Engineer: The target is a DUF1499 domain-containing protein from Algihabitans, with this sequence: MILDLQNLTPPKKPNWHLVVPSGWAHTHAQARAPRFDVPLDILREALVAVAAEEPRCHLLALDKDARQAEFEQKSGLFGFPDRIVVEFVPLGNGASTLALYSYAVKGYWDLGVNRKRLERWLAALPAQIATLLSEEAPQVD

The starting binder is a minibinder: MREALRRLVRAMRRVVALARRDGLSRSELLARVERIEEMAEQIREEYQNEELEEALEDFERAMLNYLAEQEEQ

Co-folded model of the target and the binder:
């Protein structure tokens, strides 16, 4: 397990953003993740693809038993390292969701960079999911 | 255009390096930030792009964290 996102107590600095599934009882989450009507494996593959399109972003670890992935993204000019930990959560009936925690490794302020990143990643997921599904079921006429 | 953005990025890097190496008074820092903002506005008058706004955000992040570090001492 990379981080225990369900029981996470983030620092009191304004340098992180936490998004959790709507079913989690979490007192520190700043937003709730949507439901996706795809299995966990598809959601994970889509999330990894979203991160791979991000500049200066690298996968650091994949813990399949804990259903977690960790990324690092550095800012373009001064190299501020931010970390992103994602936990993929099955919902049953072929659906899934996720928790995402994005935080600055150092520095007191992130100026909303971590919030904007997670909003951007979440917004990009549906297109990546659609691409993956079209690759698995090509249509011919 | 691209050359103007490169000159702006170089100026931003110089301000951060000067602050970290030698220290800057508040008034010295504000004067240099004002010059950076003037250069950025000239670029915006020709075109909007995400590279300019991303560079400005990262520069602001560096400056505010520098000021926060100075207040902790």
């Amino acid at each position: 397990m990379i981080l225990d996102l369900q029981n996470l107590t983030p620092p009191k600095k304004p340098n992180w953003h936490l998004v959790v599934p709507s079913g989690w009882a979490h007192t520190h989450a700043q937003a709730r993740a949507p439901r996706f009507d795809v299995p966990l494996d598809i959601l994970r593959e889509a999330l990894v693809a979203v991160a791979a399109e991000e500049p200066r972003c690298h996968l650091l670890a994949l813990d399949k038993d804990a259903r977690q992935a960790e990324f690092e993204q550095k800012s373009g000019l001064f190299g501020f390292p931010d970390r992103i930990v994602v936990e993929f959560v099955p919902l049953g009936n072929g659906a899934s969701t996720l928790a995402l925690y994005s935080y600055a490794v150092k520095g007191y302020w992130d100026l909303g960079v971590n919030r904007k990143r997670l909003e951007r990643w979440l917004a990009a997921l549906p297109a990546q999911i659609a691409t993956l599904l079209s690759e698995e079921a090509p249509q011919v006429d | 255009m691209r050359e103007a953005l490169r000159r702006l990025v170089r100026a931003m890097r110089r301000v951060v390096a000067l602050a970290r190496r030698d220290g800057l008074s508040r008034s010295e820092l504000l004067a240099r930030v004002e010059r950076i903002e003037e250069m950025a506005e000239q670029i915006r008058e020709e075109y909007q792009n995400e590279e300019l706004e991303e560079a400005l955000e990262d520069f602001e992040r560096a400056m505010l964290n520098y000021l926060a570090e100075q207040e902790e001492q």

Analyst: Every structure and effect here comes from comparing predicted complexes, and none is measured.

Engineer: What does R13->L/E54->Q do to the binder's affinity?

Analyst: It reduces predicted affinity. In the starting design, R13 on helix 1 hydrogen-bonds to the backbone of target L77, and E54 on helix 3 forms a salt bridge with target R56. Leucine's side chain cannot hydrogen-bond and glutamine has no charge, so either loss could matter. The candidate has no reliable placement, leaving its new contacts unknown.

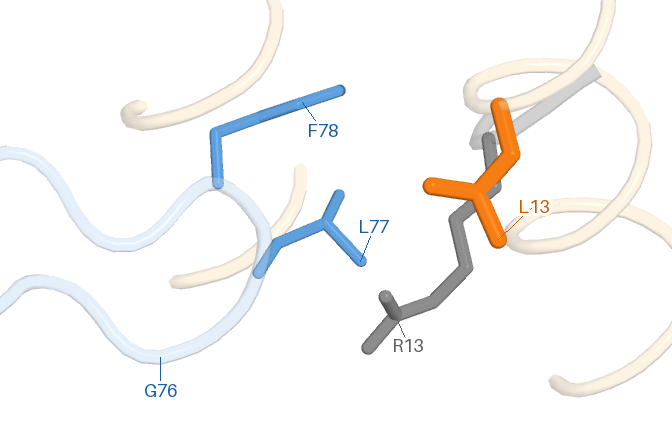
R13->L near target G76, L77 and F78, with the old side chain gray, the new one orange and target residues blue. Throughout, dashed lines are the polar contacts of just the one model drawn; the description keeps to bonds found in a majority of the models.

Engineer: Where does A11->Y/D58->S/E60->D land relative to the current lead, our starting design?

Analyst: Below it in the prediction, with no dependable pose. A11 has no steady target contact, but D58 on helix 3 hydrogen-bonds to target S75 and the backbone of L77 and F78. Serine may be too short for that network, and aspartate at 60 offers target L111 less surface.

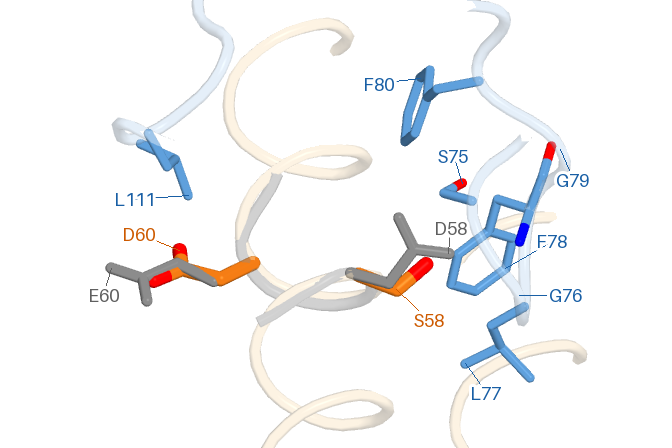
D58->S/E60->D overlaid on the earlier pose, near target S75, L77, F78 and L111.

Engineer: True or false: with V9->A/R61->K/N65->D, the binder no longer binds as well as the current lead.

Analyst: True, predicted binding is far weaker and the pose uncertain. V9 on helix 1 touches target L77. On helix 3, R61 pairs with target D82 while lying against F80, and N65 hydrogen-bonds to the backbone of target Y108 and W109. Alanine is smaller, lysine lacks arginine's flat guanidinium group, and aspartate lacks asparagine's hydrogen-bond donor. Any could contribute.

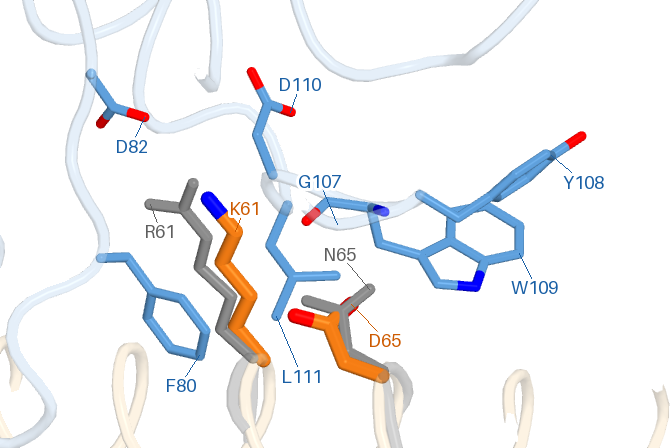
R61->K/N65->D overlaid on the earlier pose, near target F80, D82, Y108 and W109.

Engineer: What does V16->M/D58->M/R61->V do to the strength of the complex?

Analyst: It greatly weakens the modelled complex, which has no clear arrangement. V16 on helix 1 normally meets target F78, and methionine needs more room. The other changes remove the polar groups behind D58's hydrogen bonds and R61's salt bridge, which added hydrophobicity apparently cannot replace.

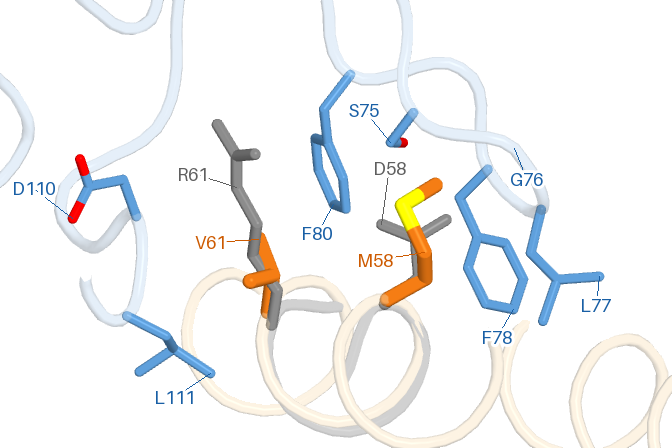
D58->M/R61->V overlaid on the earlier pose, near target S75, F78, F80 and L111.

Engineer: What is the expected binding outcome of V9->I/M12->E/N65->H?

Analyst: Probably much diminished binding, with no trustworthy pose. V9 and M12 on helix 1 both rest against target L77. Isoleucine adds bulk there, and glutamate brings charge to a nonpolar contact. Histidine at 65 may not reproduce asparagine's hydrogen-bond geometry.

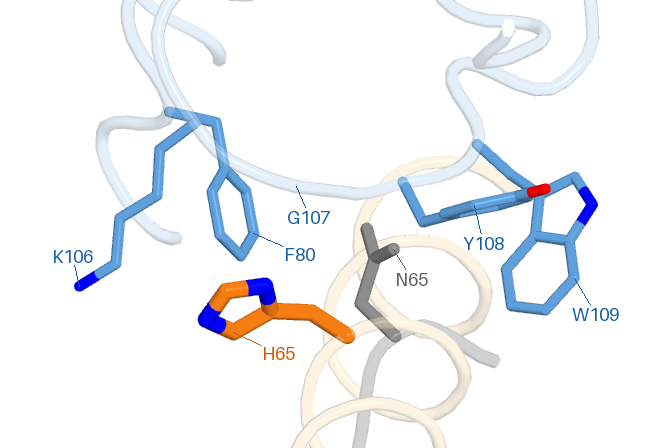
N65->H near target G107, Y108 and W109.

Engineer: How does A62->L/N65->R affect affinity?

Analyst: Predicted affinity falls sharply, and the placement is unresolved. A62 on helix 3 fits against target F78 and F80, while N65 lies close to target G107 and W109. Both replacements are considerably larger, so crowding is a plausible cause.

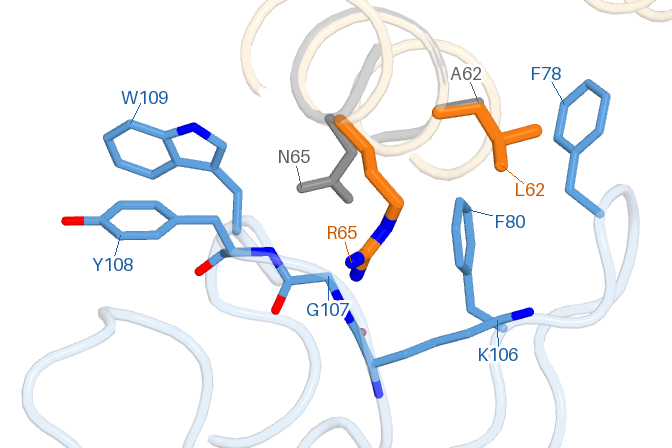
A62->L/N65->R overlaid on the earlier pose, near target F78, F80, G107 and W109.

Engineer: Where does E54->H/E57->A/D58->N stand against the current lead?

Analyst: Far below it, by prediction, without a settled pose. This strips acidic groups from helix 3, where E54 pairs with target R56 and E57 with target K116. Asparagine keeps D58's shape but trades an accepting oxygen for a donor, which may not suit the target backbone.

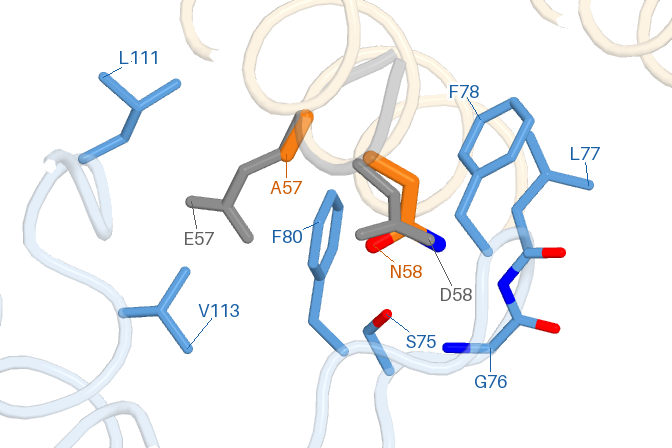
E57->A/D58->N overlaid on the earlier pose, near target S75, L77, F78 and V113.

Engineer: True or false: E54->F/E60->N/A62->S binds as well as the current lead.

Analyst: False, it is predicted to bind far less well, and its position is unclear. Phenylalanine cannot form the salt bridge to target R56. Asparagine shortens the side chain meeting target L111, and serine puts a hydroxyl where alanine meets target F78 and F80, possibly burying it without a partner.

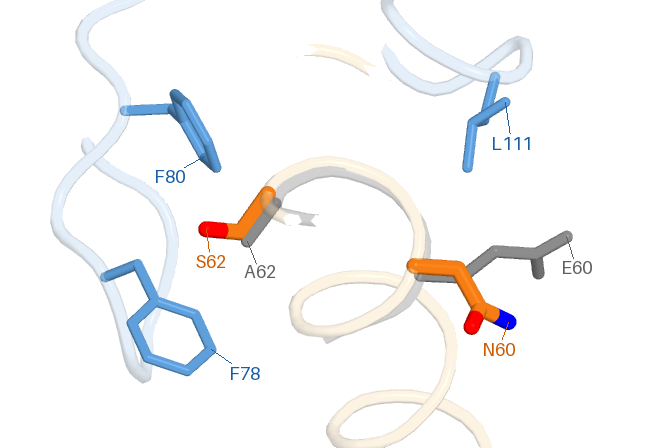
E60->N/A62->S near target F78, F80 and L111.

Engineer: What does M12->E/N65->H do to the complex, with V9 left alone?

Analyst: It weakens the predicted complex, again leaving no reliable pose. This pair is enough to hurt, presumably by disturbing the contact with target L77, the backbone bonds at target Y108 and W109, or both. The drop is larger with V9->I included, hinting that isoleucine adds a cost.

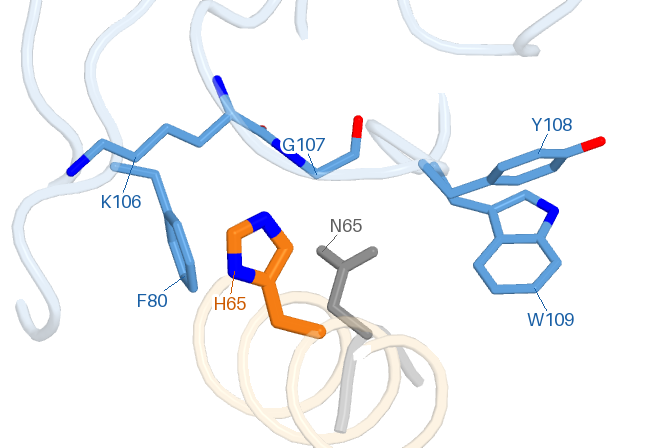
N65->H beside target F80, G107, Y108 and W109.

Engineer: What should we expect from V16->W/F59->V?

Analyst: Probably diminished binding, and the pose is doubtful. V16 and F59 meet target F78 from helices 1 and 3. Exchanging the places of a small side chain and an aromatic one keeps the patch hydrophobic, so shape is the likelier problem.

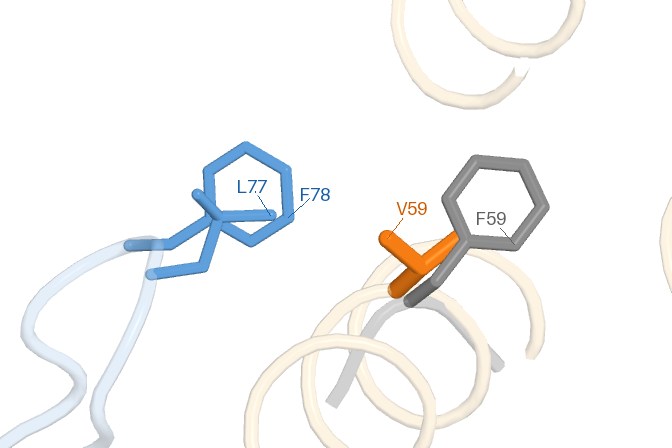
F59->V near target L77 and F78.

Engineer: What does V9->R/E60->L/L64->A do to affinity?

Analyst: It raises predicted affinity greatly, making this the current lead. R9 keeps valine's contact with target L77, as arginine's long nonpolar stem allows. On helix 3, L60 only grazes target L111, while A64 still meets target W109 and L111. Less bulk and charge may let the helix settle against that loop, but the contacts single out no change.

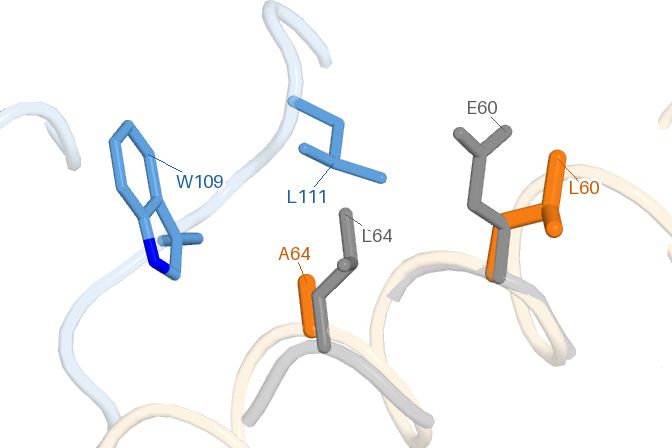
E60->L/L64->A near target W109 and L111.

Engineer: Where does R20->Y/M39->Q land relative to that new lead?

Analyst: Above it in the prediction, so both changes carry forward. Positions 20 on helix 1 and 39 on helix 2 have no steady target contact before or after, so the contacts do not explain the gain.

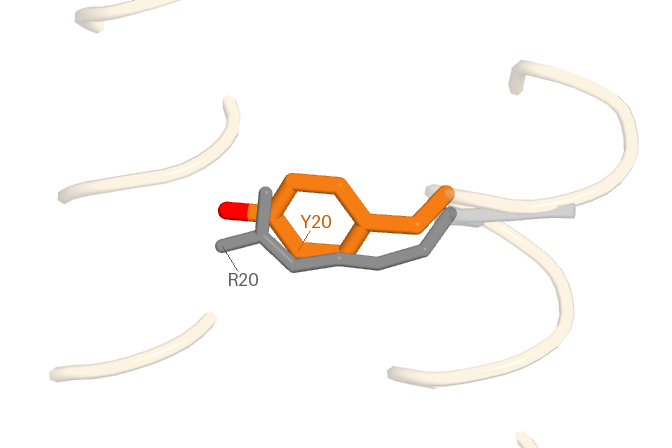
R20->Y, with no target residue close enough to be drawn.

Engineer: True or false: R13->F/F59->H/A64->E leaves the binder holding less well than the current lead.

Analyst: True, by a wide predicted margin, with no credible placement. Phenylalanine puts a rigid ring where flexible R13 touches target L77. Histidine makes the contact with target F78 more polar, and glutamate adds charge and bulk beside target W109 and L111. These nonpolar surfaces may tolerate that poorly.

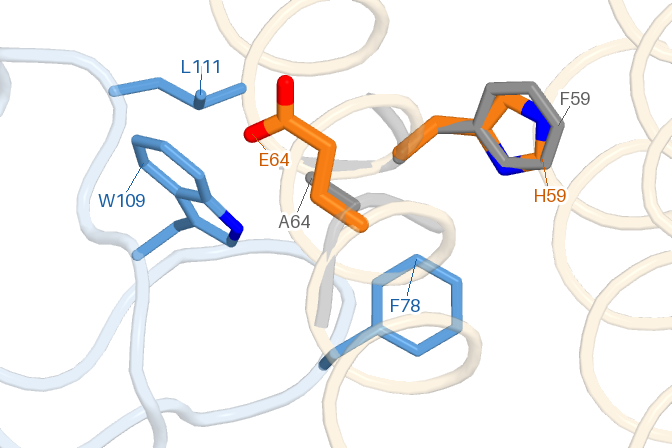
F59->H/A64->E overlaid on the earlier pose, near target F78, W109 and L111.

Engineer: How does E37->L/E57->Q affect the strength of the complex?

Analyst: The prediction shows nothing notable, and the current lead stays. Position 37 on helix 2 makes no steady target contact either way. Q57 gives up the salt bridge to target K116, gains a hydrogen bond to the backbone of target L111, and still touches V113. That may be an even trade.

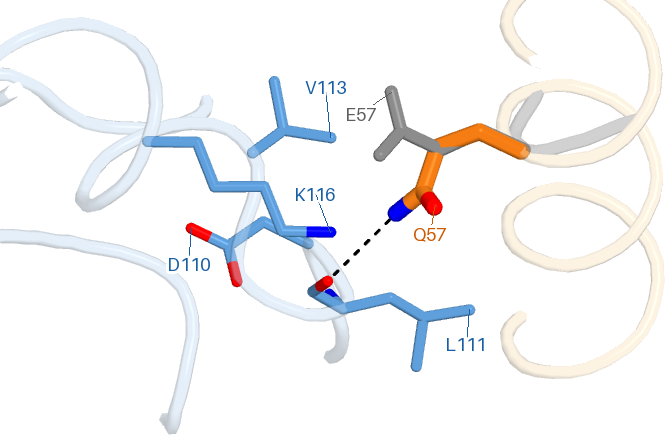
E57->Q near target L111, V113 and K116.

Engineer: What is the expected outcome of V16->M/D58->I/R61->F?

Analyst: Probably much poorer binding, with an undetermined pose. Methionine again enlarges the side chain facing target F78. Isoleucine cannot hydrogen-bond to target S75 or the nearby backbone, and phenylalanine cannot pair with target D82. Despite their nonpolar neighbours, 58 and 61 seem to need polar tips.

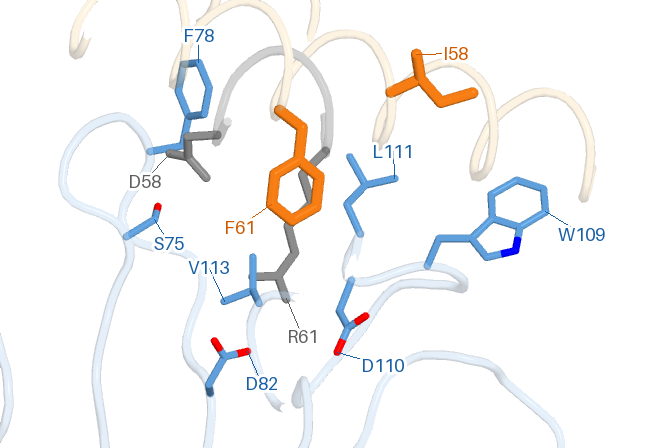
D58->I/R61->F near target S75, F78, D82 and D110.

Engineer: What happens to affinity with M1->S/L56->V/E57->Q?

Analyst: Predicted affinity rises, and this becomes the current lead. Q57 again exchanges the target K116 salt bridge for a bond to target L111's backbone. Neither the binder's first residue nor its position 56 on helix 3 has a steady target contact, old or new. Since E57->Q brings no gain alongside E37->L, it cannot simply take the credit.

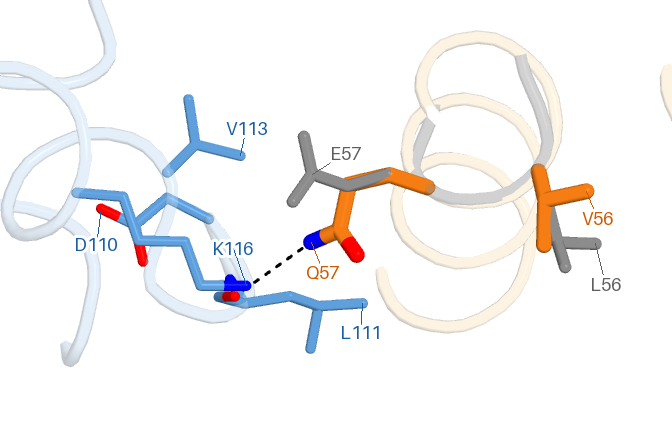
L56->V/E57->Q with target D110, L111, V113 and K116.

Engineer: Where does R9->Y/M12->Q/A55->Q fall relative to the current lead?

Analyst: Far below it, as modelled. Y9 and Q12 still touch target L77, and position 55 on helix 3 still just brushes it. Binder R13 regains its bond to that residue's backbone, absent in the current lead, but F59 loses contact with target F78. Extra bulk and polarity around L77 may shift the fit.

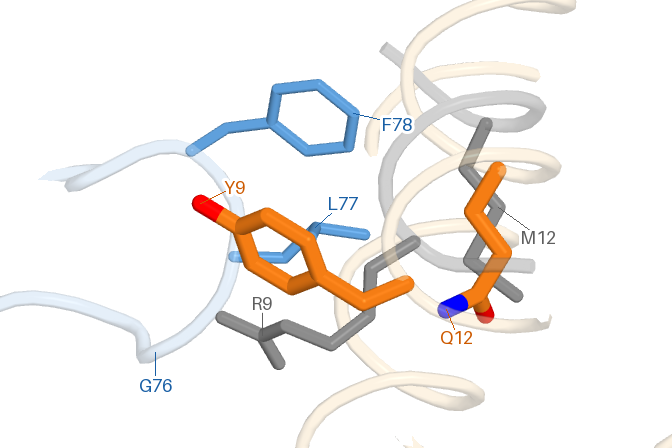
R9->Y/M12->Q near target G76, L77 and F78.

Engineer: True or false: R13->W/L60->E/R61->E binds at least as well as the current lead.

Analyst: False, predicted binding is far weaker and no convincing pose emerges. Tryptophan adds bulk by target L77, and position 60 regains its charge beside target L111. Glutamate at 61 replaces the partner of target D82 with a like charge, near target D110 too, so repulsion is plausible.

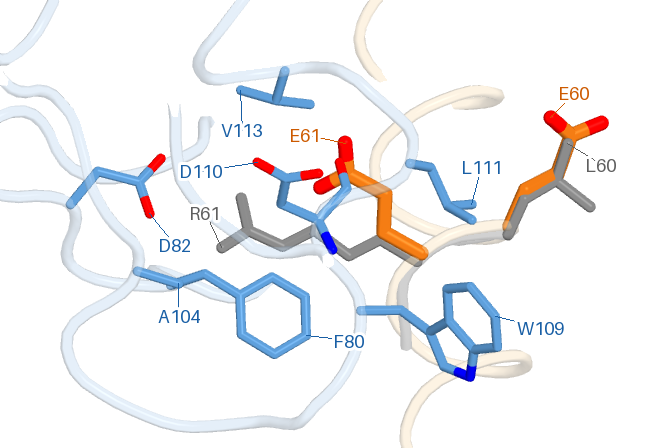
L60->E/R61->E overlaid on the earlier pose, near target F80, D82, D110 and L111.

Engineer: What does Y47->S/Q57->E/A64->L do to the complex?

Analyst: It weakens the predicted complex. Position 47, in a binder loop, has no steady target contact in either form. E57 recovers the salt bridge to target K116 but loses the L111 backbone bond and the V113 contact. L64 meets target W109 and L111 just as alanine does. This fits a preference for Q57 and A64 without isolating either.

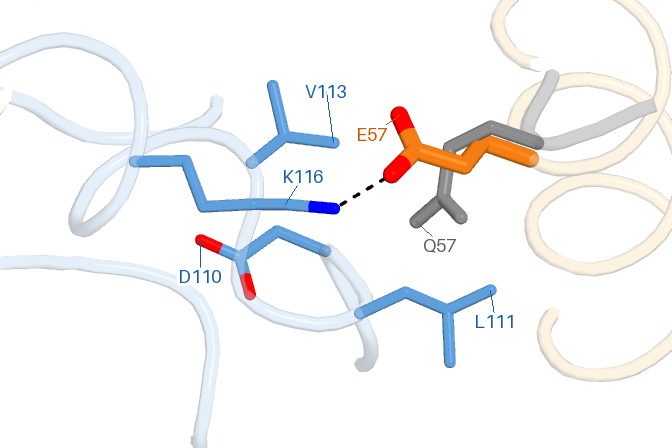
Q57->E near target L111, V113 and K116.

Engineer: Which design is best overall?

Analyst: The one carrying M1->S/V9->R/R20->Y/M39->Q/L56->V/E57->Q/E60->L/L64->A. It is predicted to bind far better than the start, with a confidently modelled interface: SREALRRLRRAMRRVVALAYRDGLSRSELLARVERIEEQAEQIREEYQNEELEEAVQDFLRAMANYLAEQEEQ

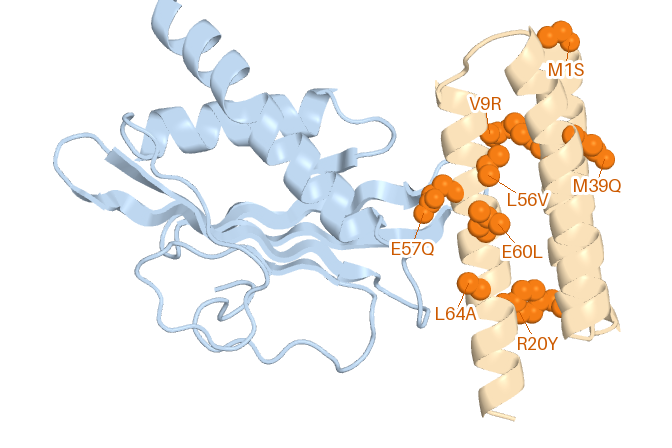
The final complex, with the target pale blue, the binder pale orange and side chains that differ from the start as orange spheres.

Engineer: What does this target want from a binder?

Analyst: The predictions favor a close fit to its hydrophobic loop residues, secured by polar groups on helix 3. Binder R9, M12 and R13 offer long, flexible side chains to target L77. Nonpolar V16, F59 and small A62 surround target F78, and small A64 meets target W109 and L111, with uncharged L60 nearby.

They also favor acidic D58 for target S75 and the L77 and F78 backbone, basic R61 for target D82, and N65's amide for the target Y108 and W109 backbone. Acidic E54 pairs with target R56, while Q57 does without the K116 salt bridge.

Avoid replacing 58, 61 or 65, even conservatively, enlarging 16, 62 or 64, or making 12, 59 or 62 more polar. Every candidate combines changes, so these preferences for individual positions remain inferences.